# Variants of a minibinder against an Imm40 family immunity protein

The target was an Imm40 family immunity protein from Gammaproteobacteria.

Target sequence: MNIPEELKGKEITLGHLHLSEIAWRKIDALKLVGHLQSKGDFILGGDVLKKEVDGYRPNYDSWYLNQEDGDATQSAERARNYINKYPEGDYAFVFVVA

Starting binder sequence: MSEERRELAERARELMKELKKAKEDILGGKMAFDAVDTPRDKLFRAQRLIHGLRKFIKGNERAGTLTPEDRERAEDAIERAEELAEILAALQ

Computed backbone of the complex, before any changes:
């Protein structure tokens, strides 16, 4: 997945969880959703992490595309709806892109 | 009561062993449940596995390469990973 130039340097690494995936704070996550949508990429789901003393950790909240074939626009709207349930600040998001 | 939690912990260990094998067989690569210590972090690993299995199904469907056997194996693994996640949430 190519990272848009405006998001370079905004990555949150998850080495403390022994994962190579990248998390994004809310404002950056929403920008990434827009870029994925414009490219026609399909967002299958994601996970929510909360900032704690020793780094970002899972808060047991995740979303998955259940079964319906939606298009990229519908997948982006689902992602935005999920992300927008959280306040700016202590939350970050990891995406699963098809 | 203490026996019930012991049984859940044992079930979780068996599920992690089964899911490690399923991940290797279906997706390739090693599954690292033991790379993290807490039920919370292990639960996140189970959630990431569910995502990976769903991506496998979707990707192979779109490419026309998903066999009924691969779908069944992946869906069975998803069910076991969901069970593991429930147990790990309960053991916190």
């Amino acid at each position: 997945m190519n990272i848009p130039e405006e998001l370079k340097g905004k990555e949150i690494t998850l080495g403390h969880l022994h994962l190579s995936e990248i998390a994004w704070r809310k404002i950056d996550a929403l920008k990434l959703v827009g870029h994925l949508q414009s490219k026609g990429d399909f967002i299958l789901g994601g996970d929510v992490l909360k900032k704690e003393v020793d780094g970002y950790r899972p808060n047991y909240d995740s979303w998955y595309l259940n079964q319906e074939d939606g298009d990229a626009t519908q997948s982006a709207e689902r992602a935005r709806n999920y992300i927008n349930k959280y306040p700016e600040g202590d939350y970050a998001f990891v995406f699963v892109v098809a | 009561m203490s026996e019930e939690r012991r049984e859940l912990a044992e079930r979780a260990r068996e599920l992690m062993k089964e899911l490690k094998k399923a991940k290797e067989d279906i997706l390739g690569g090693k599954m690292a449940f033991d790379a993290v210590d807490t039920p919370r972090d292990k639960l996140f690993r189970a959630q990431r596995l569910i995502h990976g299995l769903r991506k496998f199904i979707k990707g192979n469907e779109r490419a026309g390469t998903l066999t009924p056997e691969d779908r069944e194996r992946a869906e069975d693994a998803i069910e076991r990973a969901e069970e593991l996640a429930e147990i790990l949430a309960a053991l916190q």

All structures, and all gains, losses or ties in binding, were computed rather than measured.

## H51E

The replacement H51E, in binder helix 2, was predicted to weaken binding. The histidine had rested against target G45, G46, Y64 and V96 and hydrogen-bonded to target D47. The mutant could not be placed reliably, but a carboxylate near that aspartate would probably be repelled. The starting design remained the running best.

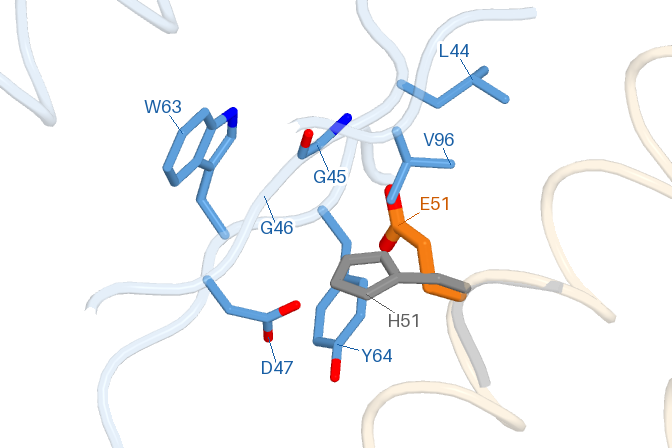
H51E superimposed on the earlier pose, with the old side chain gray, the new one orange and target residues, including G45, G46, D47, Y64 and V96, blue. Throughout, dashed lines are the polar contacts of just the one model drawn; the text counts only contacts that most of the models share.

## K58F

Further along helix 2, K58F was predicted to strengthen binding greatly. The lysine had contacted target L44 and formed a salt bridge with target D69, whereas phenylalanine lay against target F42, L44 and A98. Covering this nonpolar patch was probably worth more than the ion pair. Binder H51 also gained a hydrogen bond to the target G46 backbone, and binder R62 met target F42. This mutant became the running best.

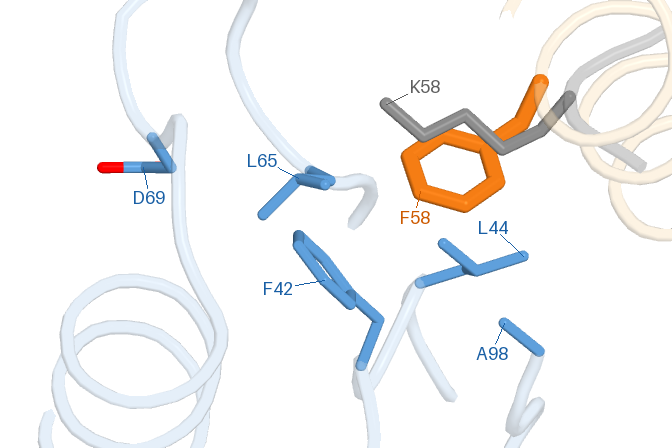
K58F with target F42, L44, D69 and A98.

## H51E, repeated

Made in the design carrying F58, H51E gave a large predicted weakening and was discarded. Again no dependable pose emerged, consistent with an acid being a poor substitute for a ring that hydrogen-bonded to target D47 and the G46 backbone.

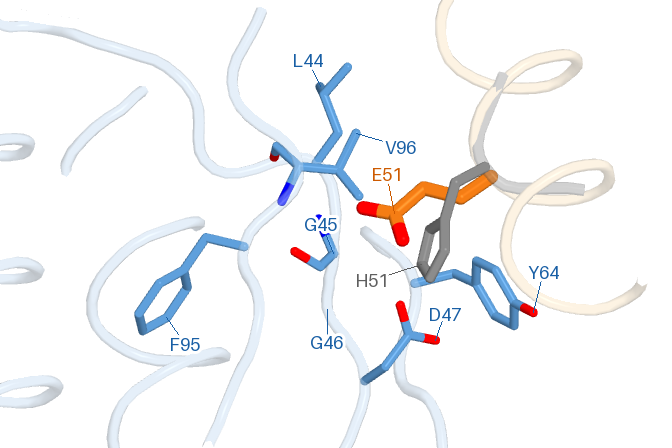
H51E overlaid on the earlier pose, near target G45, G46, D47, Y64 and V96.

## F44W and F58L

Together, the helix 2 replacements F44W and F58L were predicted to weaken binding severely, and neither was kept. Binder F44 had nestled among target L17, L19, D47, L49 and P58. Tryptophan may have been too bulky there, while leucine may have covered less of the patch around target F42. The mutant's placement was uncertain, and the two effects could not be separated.

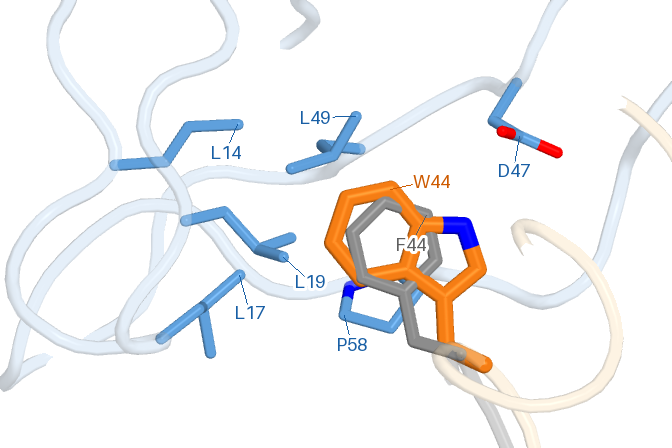
F44W among target L17, L19, D47, L49 and P58.

## G59L and Q92D

Pairing G59L in helix 2 with Q92D at the binder's C terminus was predicted to strengthen binding. The glycine had made no lasting contact, and leucine only grazed target A98. Aspartate preserved the glutamine's hydrogen bond to target Y60 but not its packing on that residue. Leucine may have stabilized the helix, or the carboxylate may have been a better hydrogen-bond acceptor, but neither replacement was tested alone. Both entered the running best.

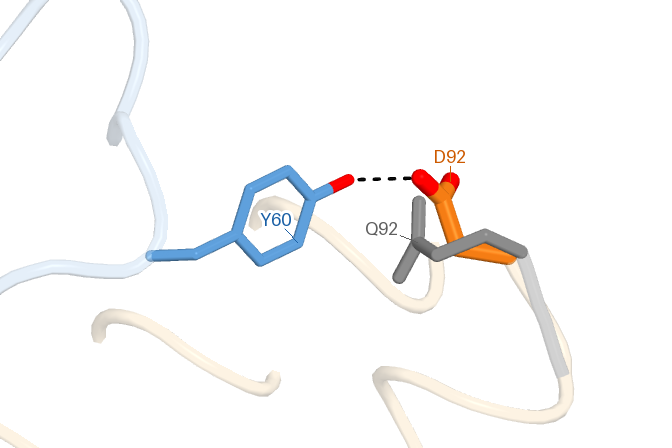
Q92D beside target Y60.

## A85V

In helix 3, A85V left predicted binding essentially unchanged. Neither side chain engaged the target consistently. Contacts appeared elsewhere, from binder A35 to target H18 and from binder D41 to target L17, but brought no evident benefit, and alanine was retained.

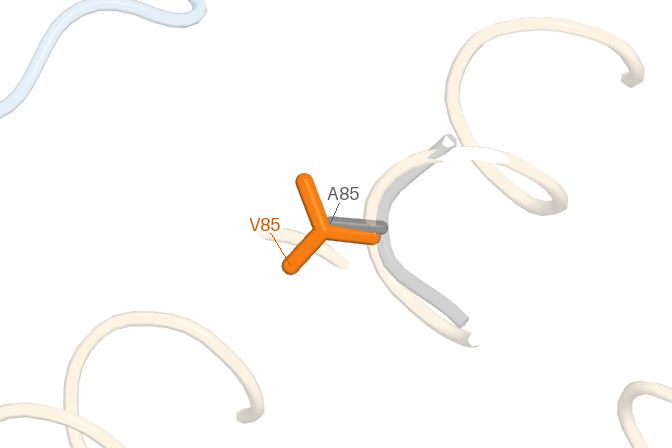
A85V, with no target residue near enough to draw.

## R48A and K55R

A large loss of binding was predicted when R48A and K55R were combined in helix 2. Binder R48 had formed salt bridges with target E21 and D47, while K55 had lain along target L44 and A98 and hydrogen-bonded to the V97 backbone. The mutant had no trustworthy pose and was dropped. Removing the charge that paired with the target acids was a plausible cause, although the bulkier arginine at position 55 could also have contributed.

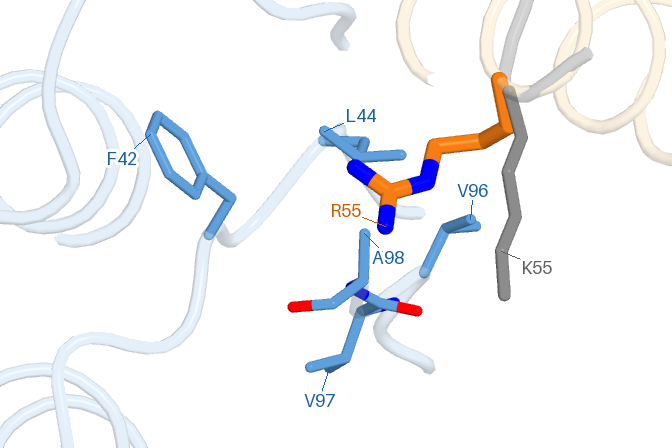
K55R laid onto the earlier pose, with target L44, V97 and A98.

## R5E

The charge reversal R5E, in helix 1, was predicted to leave binding about the same. Neither residue had a persistent partner on the target, which probably explained the tolerance. The running best kept its arginine.

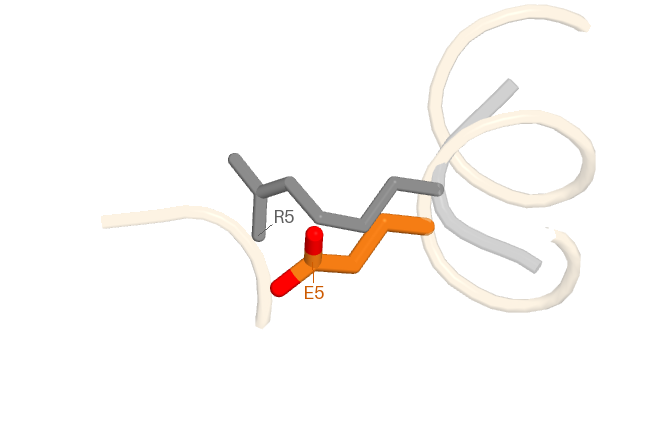
R5E, with no target residue within drawing distance.

## Q47Y

Binding was predicted to strengthen with Q47Y in helix 2. Glutamine had only brushed target D47, Y60, D61, S62 and Y64. Tyrosine settled against target Y60 and S62 and hydrogen-bonded to the Y60 backbone, suggesting that a rigid ring with a polar tip fitted this surface better. The mutant became the running best, even though binder H51 and R54 lost hydrogen bonds to the target backbone and binder K55 lost contact with target A98.

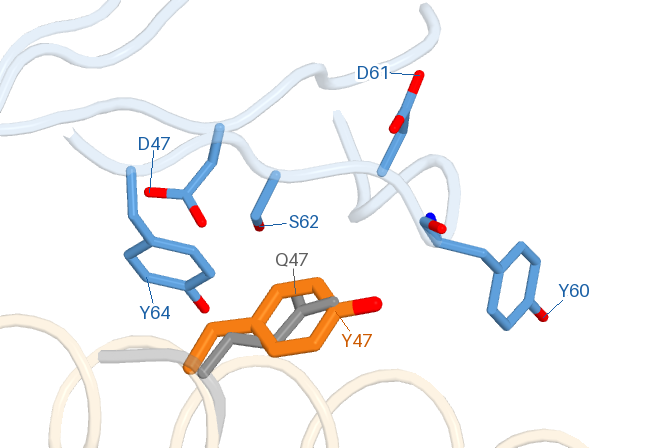
Q47Y with target D47, Y60, D61, S62 and Y64.

## F58L

On its own, F58L was predicted to weaken binding. Phenylalanine had spanned target F42, L44 and A98, but leucine reached only L44. Hydrophobicity alone therefore seemed insufficient at this helix 2 position, where the breadth of the ring probably mattered. F58 stayed.

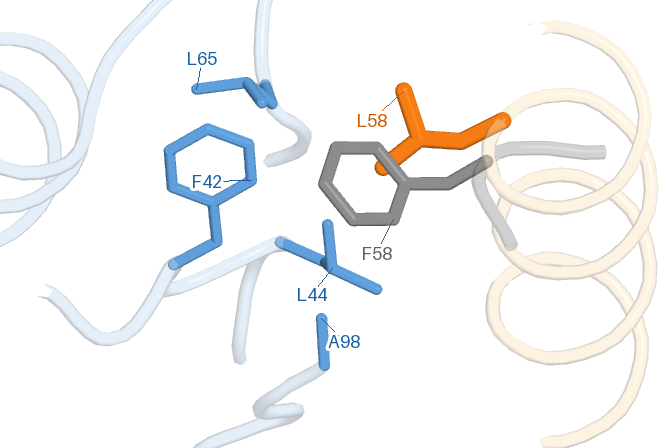
F58L facing target F42, L44 and A98.

## H51L

The H51L mutant was predicted to bind much more weakly and was set aside. Leucine still sat against target G45, G46, Y64 and V96, but lost both the packing and the hydrogen bond with target D47. Binder R48 and I50 also parted from target L19 and Y64, respectively. Taken with H51E, this suggested that the site needed a hydrogen-bond donor for the aspartate, a role that neither leucine nor ionized glutamate could fill.

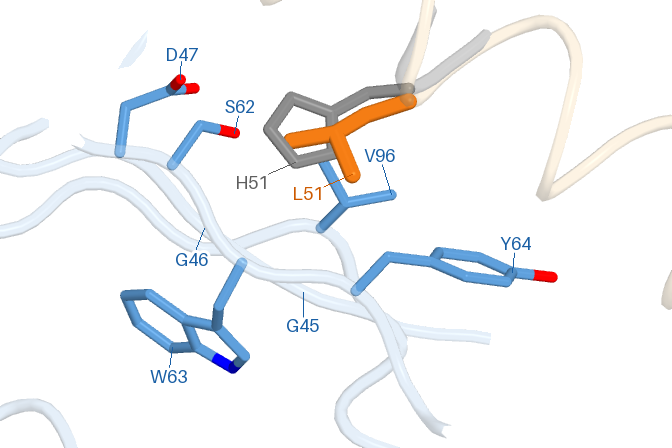
H51L among target G45, G46, D47, Y64 and V96.

## R62M

No appreciable change in binding was predicted for R62M in helix 2. Arginine had leaned on target F42, whereas methionine found no stable contact, and binder R54 regained a hydrogen bond to the target L65 backbone. The lost contact was perhaps minor, or offset by that bond. The running best was unchanged.

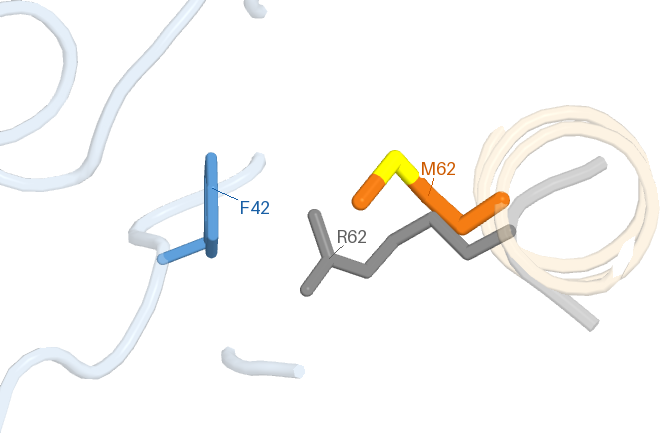
R62M near target F42.

## I50V

Shortening a helix 2 side chain with I50V made little difference to predicted binding. Valine contacted target Y64 as isoleucine had, so the extra carbon appeared dispensable. Binder R45 lost contact with target L19 at no clear cost. The replacement was not carried forward.

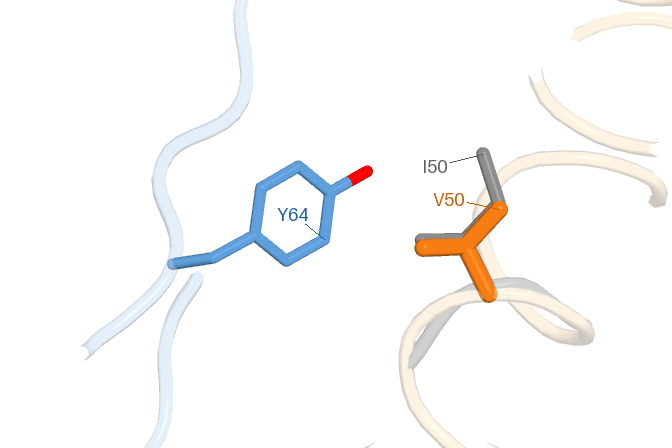
I50V beside target Y64.

## K20E and Y47R

K20E in helix 1, combined with Y47R in helix 2, was predicted to weaken binding. Binder position 20 had no regular target contact before or after. At position 47, arginine merely skimmed target D47, Y60, S62 and Y64, giving up the tyrosine's packing and backbone hydrogen bond, while binder R45 and R48 lost contact with target L19. Y47R was thus the likelier cause, though it was not isolated. Neither replacement was adopted.

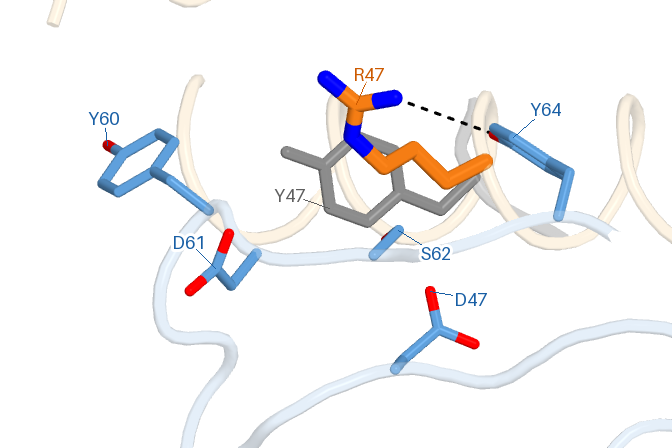
Y47R with target D47, Y60, S62 and Y64.

## D92L

At the C terminus, D92L was predicted to weaken binding sharply. Leucine lay against target Y60, but its side chain could not form the hydrogen bond seen with both glutamine and aspartate. Binder R40 gained a hydrogen bond to that tyrosine but lost its packing against target P58, and binder V36 and D41 separated from target L17. A polar terminal residue may therefore have helped to seat this end of the interface. D92 was retained.

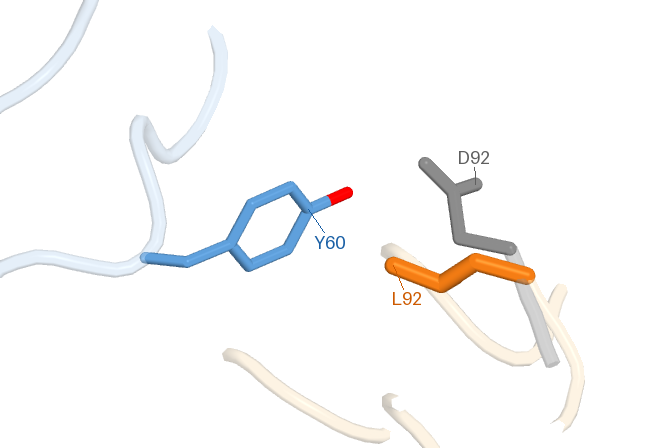
D92L next to target Y60.

## D41T

Much weaker binding was predicted for D41T in helix 2. Aspartate had formed a salt bridge with target R57 and rested against target L17, whereas neutral threonine kept only a glancing contact with L17. Binder V36 lost contact with that leucine, and binder R45 lost its hydrogen bond to the target H18 backbone and its contact with L19. The salt bridge probably helped to hold these neighbours in place, and D41 was kept.

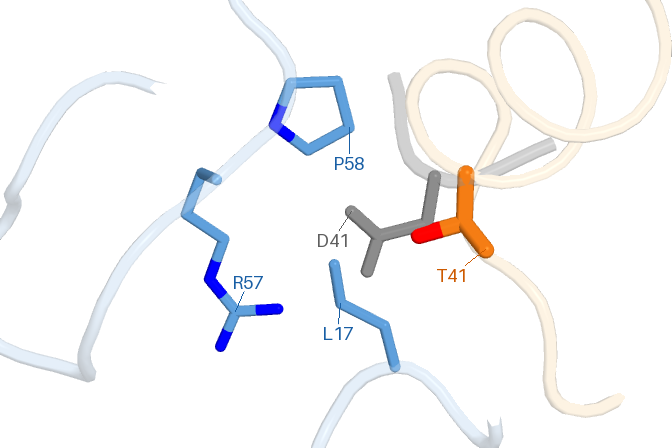
D41T with target L17, R57 and P58.

## The combined replacements

The best design overall carried Q47Y, K58F, G59L and Q92D. Its interface was modelled with confidence, and it was predicted to bind far more strongly than the starting design.

Final binder sequence: MSEERRELAERARELMKELKKAKEDILGGKMAFDAVDTPRDKLFRAYRLIHGLRKFIFLNERAGTLTPEDRERAEDAIERAEELAEILAALD

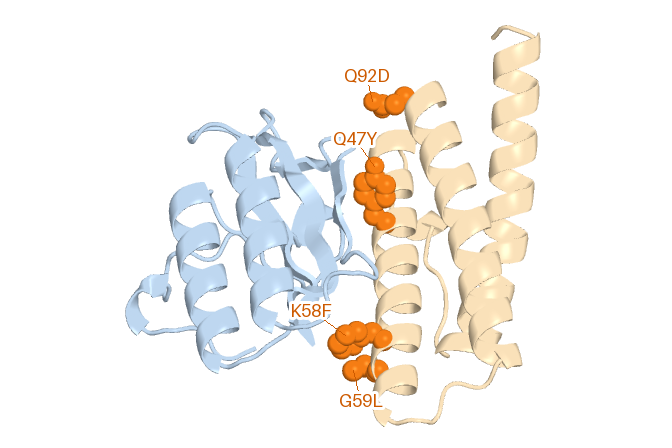
The whole final complex, with the target pale blue, the binder pale orange and side chains that differ from the start as orange spheres.

The predictions favored an interface carried mainly by binder helix 2. Single replacements supported phenylalanine at 58 for the nonpolar patch of target F42, L44 and A98, tyrosine at 47 for target Y60 and S62, and histidine at 51 to cover target G45 and G46 while hydrogen-bonding to D47. They also supported an acid at binder position 41 opposite target R57 and, outside the helix, a hydrogen-bonding residue such as aspartate at 92 for target Y60. Paired replacements argued less directly for keeping binder F44 in its largely nonpolar pocket, R48 beside the target's acids and K55 near the target V97 backbone. Binder positions 5, 50, 62 and 85 tolerated the replacements tried. The predictions disfavored glutamate or leucine at 51, a smaller aliphatic residue at 58, and the loss of the polar pairings at 41 and 92.